# Antibody substitutions against NIF3

The binder covers a patch of helices, strands and loops on NGG1p interacting factor NIF3 from Campylobacterales. Aromatic and aliphatic side chains lie here among glutamates and exposed backbone groups.

Target sequence: MIKNYQIIFYVPLGYCEVVKETMFEAGAGKVGNYEACAFQTKGEGQFRPIKEANPFLGEKDKLEKVAEYKVEMLCMGDKLEGAVKAMKKAHPYEEVAYGVFEMLEV

Starting antibody Fv: VH: QVQLVQSGAEVKKPGSSVKVSCKASGGSDGIYAISWVRQAPGQGLEYLGWIITTINMTKYNEKFKGRVTITADKSTSTAYMELSSLRSEDTAVYYCARLLDIKLDSKDKAYWGQGTMVTVSS VL: DVVMTQSPLSLPVTLGQPASISCRSSQSLLMFFGIKLLYWFQQRPGQSPRRLIYKASKRDSGVPDRFSGSGSGTDFTLKISRVEAEDVGVYYCMQGLDLILTFGQGTKLEIK

Structure prediction before any mutation:
């Protein structure tokens, strides 16, 4: 039995569609007879650089905020590795904020 | 090393269409856009749109939406820009260029085609 | 829409003297990790444009070190420490926020 997963990732606004499309082509976002299934919520990402931060990462101890989408997408287990790889390849940042969660059947 | 080679100059009548080709060679890493930019005589650079060929996704400058169609043929590594309903104001050099990297920390170079002169005259 | 405004539009400079070109964006070009989506291009007479600076301050390979870029948020500057005859041309800033290209009007650099 192939299990379902939920992929959650965060992406700058203008890159949301490119990343989603790349993941759909890798097989994510299929639910029954529907494809290109995703949900996104506009929000504000934040981080604070700490000691030994790269000089290009903003000021030490200053909280930085950037508009982002939180994107949620279902993915079958046999497509999961490919979909996550596609997400990372298309994502504008090398270090991607994301999670992968196994879904229970109830 | 990437090279972008465009089709040759064209002379067109008002109301017709033009299709300019842009062949990429030299291999290519990652996900990038082929962008189209024009420059009317004595004027600045004006963006028309782009295509990301790996996912067949396009984006157009709203000024030209409805008149510009950007396509690609993956088998020949060639992008195309078609401009319809030509007017004399469309006389310009048309460039294809690789200016947008999906990766924001990328150090990849920018590449420009040699330009294609399109003259629209009555 | 992001509007890019360059100043000056015409820049006569004496050989060997510094030059400075300003570019202002109608909205911030700052992303996470300090990345600034501002680019500088040079177009010599009769040639295709050439990128000089990417991400506001990084020189492309082969670009002389007399060219430097700086700036933050909405205000950016291209500097040439000592203008040479080969620097004649038009300079454009460009923003790339959200995978959309917007060019400034251009600055024509001339030797006076």
């Amino acid at each position: 039995m192939i299990k379902n997963y939920q992929i959650i990732f965060y992406v700058p606004l203008g890159y949301c569609e490119v990343v989603k499309e790349t993941m759909f082509e890798a097989g994510a976002g299929k639910v029954g007879n529907y494809e290109a299934c995703a949900f996104q919520t506009k929000g504000e990402g934040q981080f604070r650089p700490i000691k030994e931060a790269n000089p290009f990462l903003g000021e030490k101890d200053k909280l930085e905020k950037v508009a982002e989408y939180k994107v949620e997408m279902l993915c079958m287990g046999d497509k999961l590795e490919g979909a996550v790889k596609a997400m990372k390849k298309a994502h504008p940042y090398e270090e991607v904020a994301y999670g992968v969660f196994e879904m229970l059947e109830v | 090393q990437v090279q972008l080679v465009q089709s040759g100059a064209e002379v067109k009548k008002p109301g017709s269409s033009v299709k300019v080709s842009c062949k990429a060679s030299g291999g290519s890493d990652g996900i990038y856009a082929i962008s189209w930019v024009r420059q009317a005589p004595g004027q600045g650079l004006e963006y028309l749109g782009w295509i990301i060929t790996t996912i067949n996704m396009t984006k157009y400058n709203e000024k030209f939406k409805g008149r510009v169609t950007i396509t690609a043929d993956k088998s020949t590594s060639t992008a195309y820009m078609e401009l319809s309903s030509l007017r004399s104001e469309d006389t310009a050099v048309y460039y294809c260029a690789r200016l947008l990297d999906i990766k924001l920390d990328s150090k990849d170079k920018a590449y420009w085609g040699q330009g294609t002169m399109v003259t629209v005259s009555s | 829409d992001v509007v890019m405004t360059q100043s000056p539009l015409s820049l006569p400079v004496t050989l060997g003297q510094p030059a400075s070109i300003s570019c202002r964006s109608s909205q911030s070009l700052l992303m996470f990790f300090g990345i600034k989506l501002l680019y500088w291009f040079q177009q010599r007479p009769g040639q295709s444009p050439r990128r000089l600076i990417y991400k506001a301050s990084k020189r492309d390979s082969g670009v002389p070190d007399r060219f430097s870029g700086s700036g933050s948020g909405t205000d950016f500057t291209l500097k040439i420490s000592r203008v040479e005859a080969e620097d004649v041309g038009v300079y454009y800033c460009m923003q790339g926020l959200d995978l959309i290209l917007t060019f400034g009007q251009g600055t024509k650099l001339e030797i006076k």

Binder residues carry H: (heavy chain) or L: (light chain), and target residues have no prefix. Numbering runs sequentially along each chain rather than following an antibody scheme. Every structure and effect here is computed, with nothing measured in a laboratory. Each round alters the parent, the best design so far, and only improvements carry forward.

## Round 1: H:K103M, H:L104M, L:L99F

What do these substitutions in CDR-H3 and CDR-L3 do together?

Prediction: Computed binding goes down. H:M103 loses lysine's hydrogen bonds to the K88 and H91 backbones. H:M104 loses contact with Y15 and Y93 and the backbone bond to P92, while L:F99 still meets Y15. This round alone cannot apportion blame.

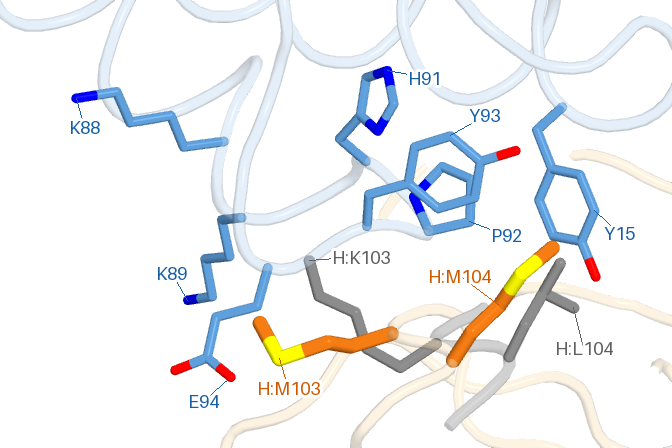
H:K103M and H:L104M near Y15, K88, H91 and P92, with old side chains gray, new ones orange and target residues blue. Throughout, dashed lines are the polar contacts of just the one model drawn; the description keeps to bonds found in a majority of the models.

## Round 2: H:D105Q

How does glutamine compare with aspartate in CDR-H3?

Prediction: H:D105Q is predicted to strengthen binding and joins the parent. Aspartate holds a negative charge beside E94, whereas glutamine rests against that residue and hydrogen-bonds to its backbone. The longer reach probably helps.

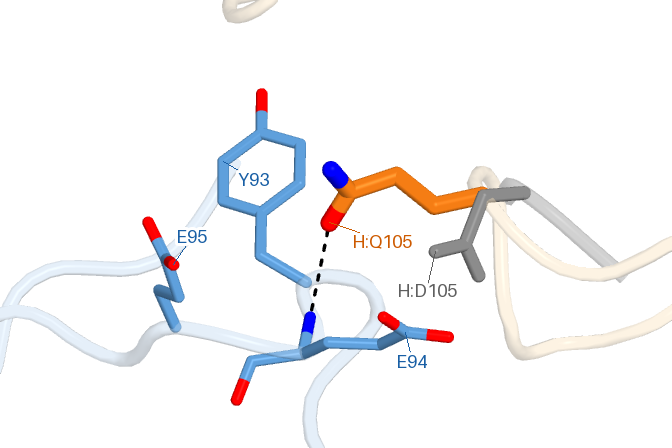
H:D105Q beside Y93, E94 and E95.

## Round 3: H:K103M

What happens when only this lysine becomes methionine?

Prediction: The variant is a poorer predicted binder. Lysine bonds to the backbones of K88, K89 and H91, around a helix end. Methionine contacts E94 but cannot donate such bonds, which likely explains the loss.

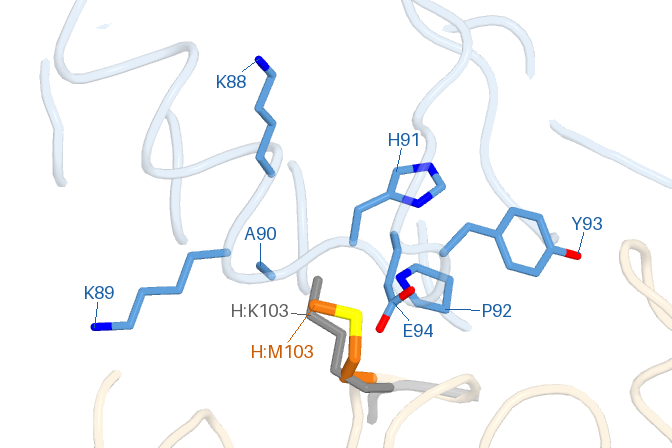
H:K103M with target residues K88 through E94.

## Round 4: H:L104Y

What does an aromatic ring do at this CDR-H3 position?

Prediction: Computed binding is about unchanged. Tyrosine keeps leucine's contacts with Y15 and P92 and adds P12 and Y93. Elsewhere, hydrogen bonds to E94 and G14 disappear, perhaps offsetting the gain.

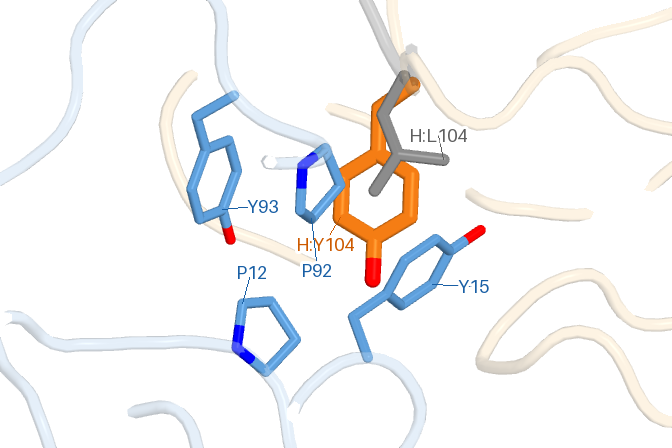
H:L104Y among P12, Y15, P92 and Y93.

## Round 5: H:L104I

Does moving the side chain's branch point matter?

Prediction: H:L104I leaves predicted binding level. Isoleucine retains Y15 and P92 and also reaches Y93. The bond to P92 persists, being made by the backbone.

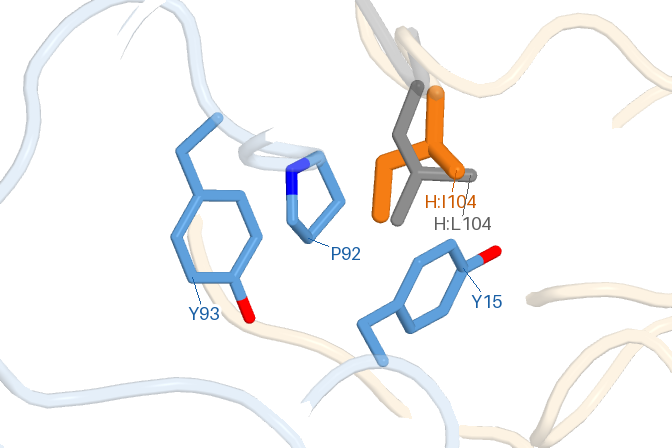
H:L104I with Y15, P92 and Y93.

## Round 6: H:I52L

How does the reverse exchange fare in CDR-H2?

Prediction: Expected binding hardly moves. Leucine settles against V18, which isoleucine only grazes, but H:I55 loses V18. One hydrophobic contact may simply replace another.

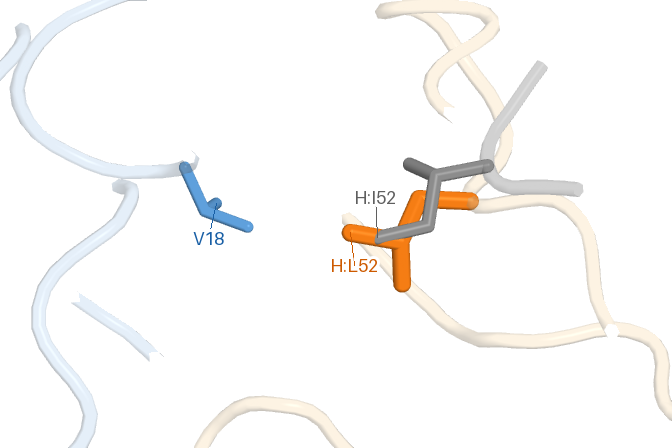
H:I52L next to V18.

## Round 7: H:I55E, H:Q105H, L:D98E

What follows from altering CDR-H2, CDR-H3 and CDR-L3 at once?

Prediction: The result is a comparable predicted binder. H:E55 gives up V18, and L:E98 loses the backbone bond to G14. However, H:H105 preserves the bond to E94 and touches Y93, while L:G96 gains a bond to Y15. Opposing effects may cancel.

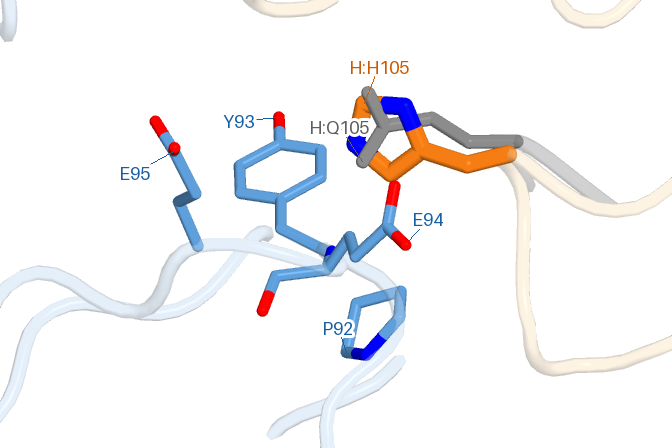
H:Q105H alongside P92, Y93, E94 and E95.

## Round 8: H:L104M

What does this methionine do on its own?

Prediction: Computed binding holds steady. Methionine keeps Y15 and the P92 backbone bond, adding P12 and Y93. Taken with round 3, this suggests H:K103M contributes to the loss in round 1, although the parent there differs.

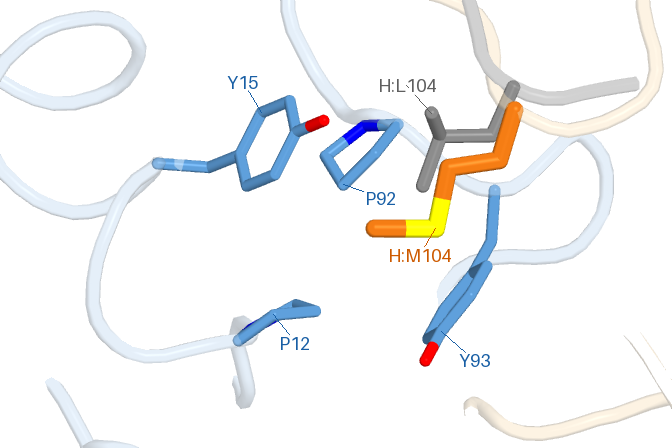
H:L104M among P12, Y15, P92 and Y93.

## Round 9: H:Q105E

What happens when negative charge returns beside E94?

Prediction: H:Q105E makes little difference to modelled binding. Glutamate keeps glutamine's contact and backbone bond with E94 despite their like charges. Reach therefore seems to explain round 2 better than charge does.

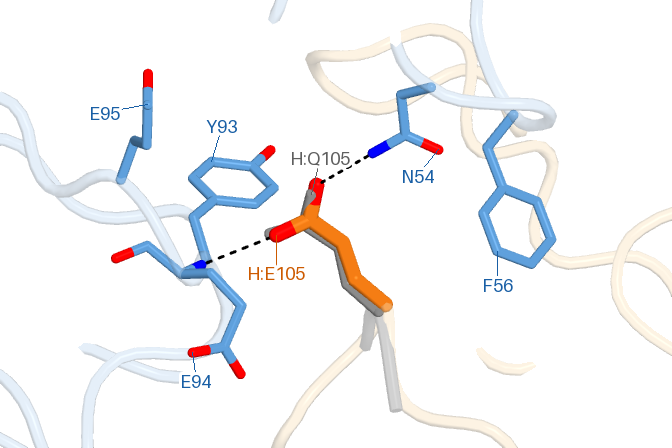
H:Q105E near N54, F56, Y93, E94 and E95.

## Round 10: H:T53P, L:M31L, L:K58N

How do these substitutions in CDR-H2, CDR-L1 and CDR-L2 add up?

Prediction: Computed binding goes up, and all three carry forward. L:L31 touches P12 as methionine does, and the other positions make no lasting target contact before or after. New contacts elsewhere with V18, E25 and Y93 suggest that the loops adjust, but no single substitution can be credited.

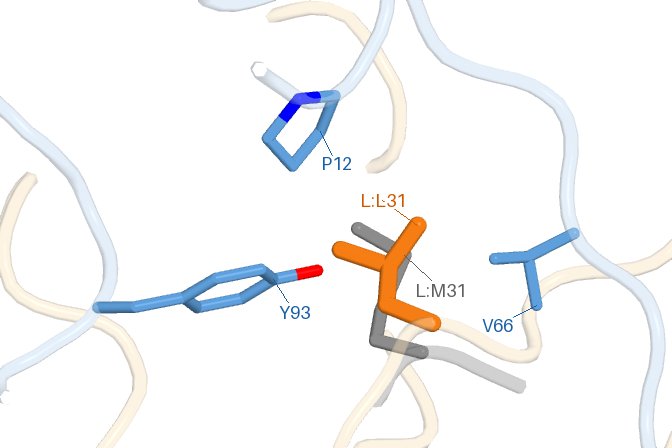
L:M31L near P12, V66 and Y93.

## Round 11: H:L104Y

How does this tyrosine fare in the current parent?

Prediction: This time it is predicted to weaken binding. Tyrosine again adds P12 and Y93, but among other shifts H:K103 loses its bond to K89, H:I102 loses V18 and H:I55 loses E25. The bulky ring appears to disturb other contacts, at a cost that depends on the parent.

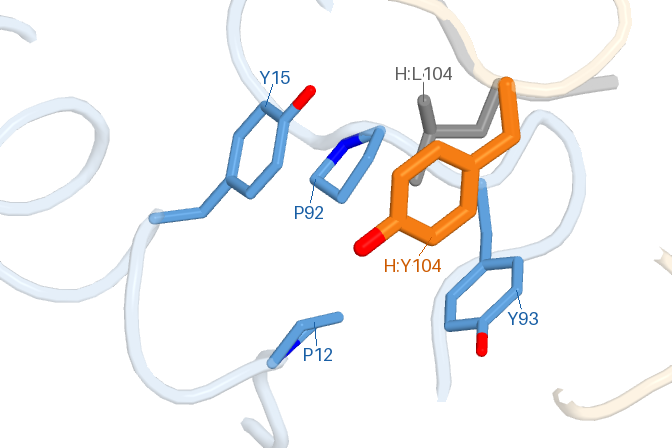
H:L104Y with P12, Y15, P92 and Y93.

## Round 12: L:F33Y

What does a hydroxyl do on this CDR-L1 ring?

Prediction: Expected binding stays much the same. The ring still lies against Y93, and tyrosine adds a hydrogen bond to the E95 backbone. That bond may only repay the cost of shedding water.

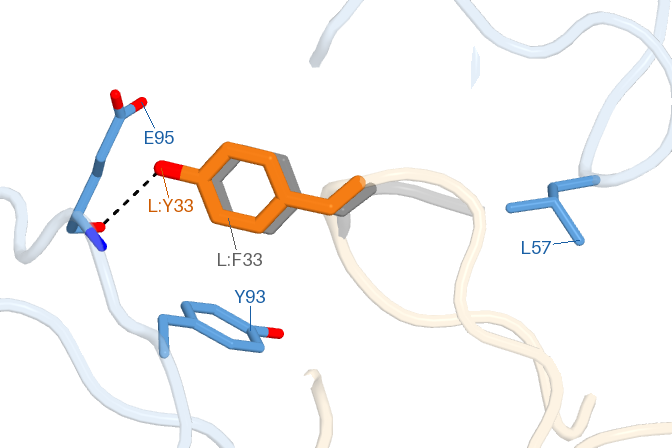
L:F33Y beside L57, Y93 and E95.

## Round 13: L:G34L

What if the neighboring glycine becomes leucine?

Prediction: The variant is neither a better nor a poorer predicted binder. Glycine only skims the target, whereas leucine meets F47, P49, A53, N54 and E59, and L:K36 forms a salt bridge with E59. The contacts do not explain the absence of a gain.

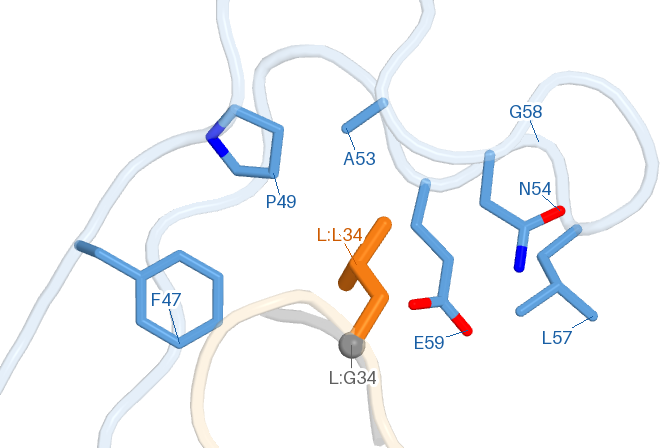
L:G34L near F47, P49, A53, N54 and E59.

## Round 14: H:A33L

What comes of enlarging this CDR-H1 alanine?

Prediction: H:A33L gives a better predicted binder, which becomes the parent. Neither residue consistently touches the target. Around it, H:I31 moves from K89 to T22, H:I102 moves from V18 to A90, and H:W50 meets V18 as H:I55 leaves it. Leucine plausibly acts by repositioning its neighbors.

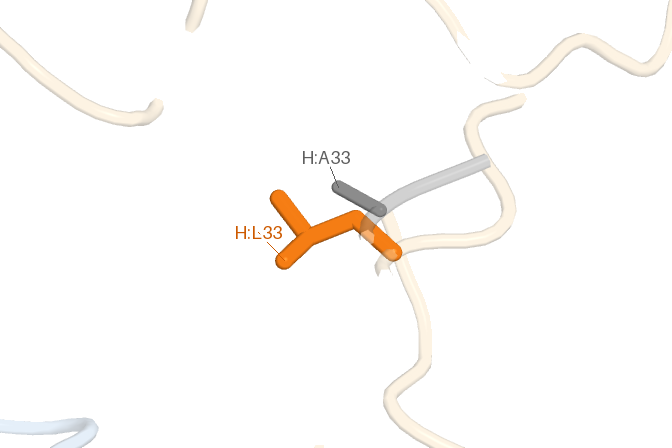
H:A33L, with no target residue close enough to draw.

## Round 15: H:M57R, H:K103E, L:F33T

How does the interface respond to these changes in charge and size?

Prediction: Computed binding falls sharply. The complex cannot be modelled reliably, so the new contacts are unknown. In the parent, H:M57 covers E17, V18 and E21, H:K103 bonds to target backbone, and L:F33 meets Y93. Glutamate cannot replace lysine as a donor, and the other substitutions reduce hydrophobic surface, so any could contribute.

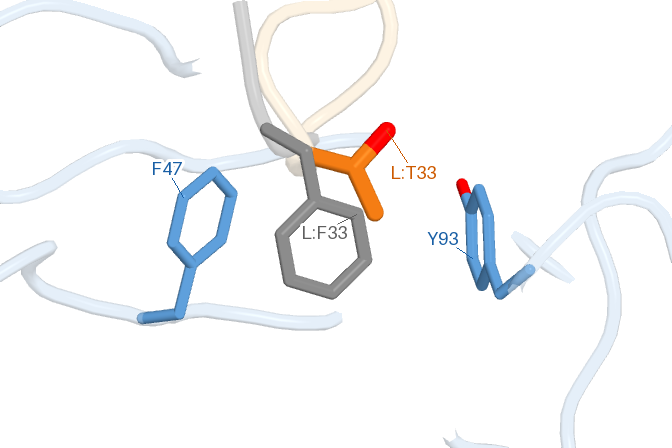
L:F33T with F47 and Y93.

## Round 16: L:L101P

What does proline do at this CDR-L3 position?

Prediction: L:L101P is predicted to weaken binding. Neither side chain has a stable target contact, yet H:I31 loses T22, H:W50 loses V18 and L:F32 loses E64. Proline may alter the loop's shape or the pairing of the chains.

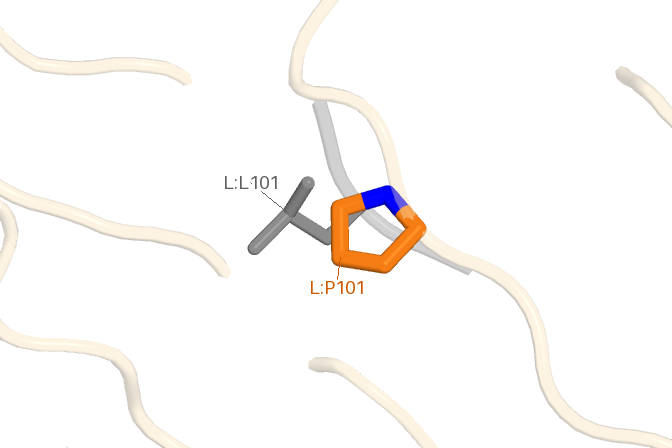
L:L101P, with no target residue near enough to show.

## The resulting design

The best design comes from round 14 and carries H:A33L, H:T53P, H:D105Q, L:M31L and L:K58N. It is a far better predicted binder than the start, with a confidently modelled interface.

Final sequences: VH: QVQLVQSGAEVKKPGSSVKVSCKASGGSDGIYLISWVRQAPGQGLEYLGWIIPTINMTKYNEKFKGRVTITADKSTSTAYMELSSLRSEDTAVYYCARLLDIKLQSKDKAYWGQGTMVTVSS VL: DVVMTQSPLSLPVTLGQPASISCRSSQSLLLFFGIKLLYWFQQRPGQSPRRLIYKASNRDSGVPDRFSGSGSGTDFTLKISRVEAEDVGVYYCMQGLDLILTFGQGTKLEIK

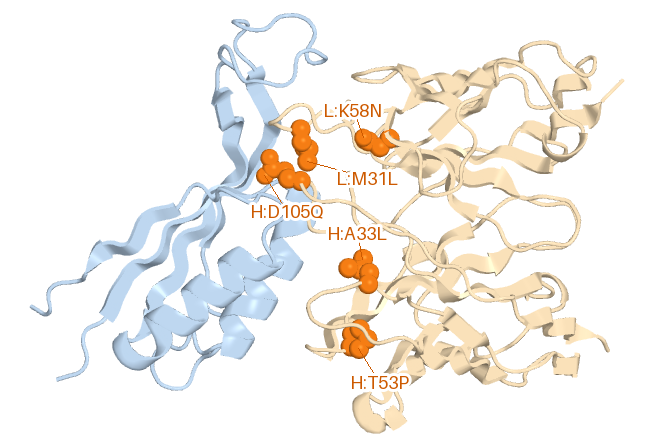
The whole complex, with the target pale blue, the binder pale orange and side chains that differ from the start as orange spheres.

## What this target wants

The predictions favor a CDR-H3 that hydrogen-bonds to the target backbone between K88 and E94. That means lysine at H:103 and a side chain at H:105 long enough to reach E94, such as glutamine, glutamate or possibly histidine. At H:104, leucine, isoleucine or methionine suits Y15 and P92.

Hydrophobic contacts surround this loop in the model. H:W50, H:I52 and H:M57 cover V18, while L:F32 spans F47, V66 and Y93. Phenylalanine and tyrosine serve similarly at L:33. Supporting positions matter too, with leucine favored at both H:33 and L:101.

The predictions argue against removing the donor at H:103, and against aspartate at H:105, tyrosine at H:104 or proline at L:101. Extra contacts alone do not reliably raise computed binding.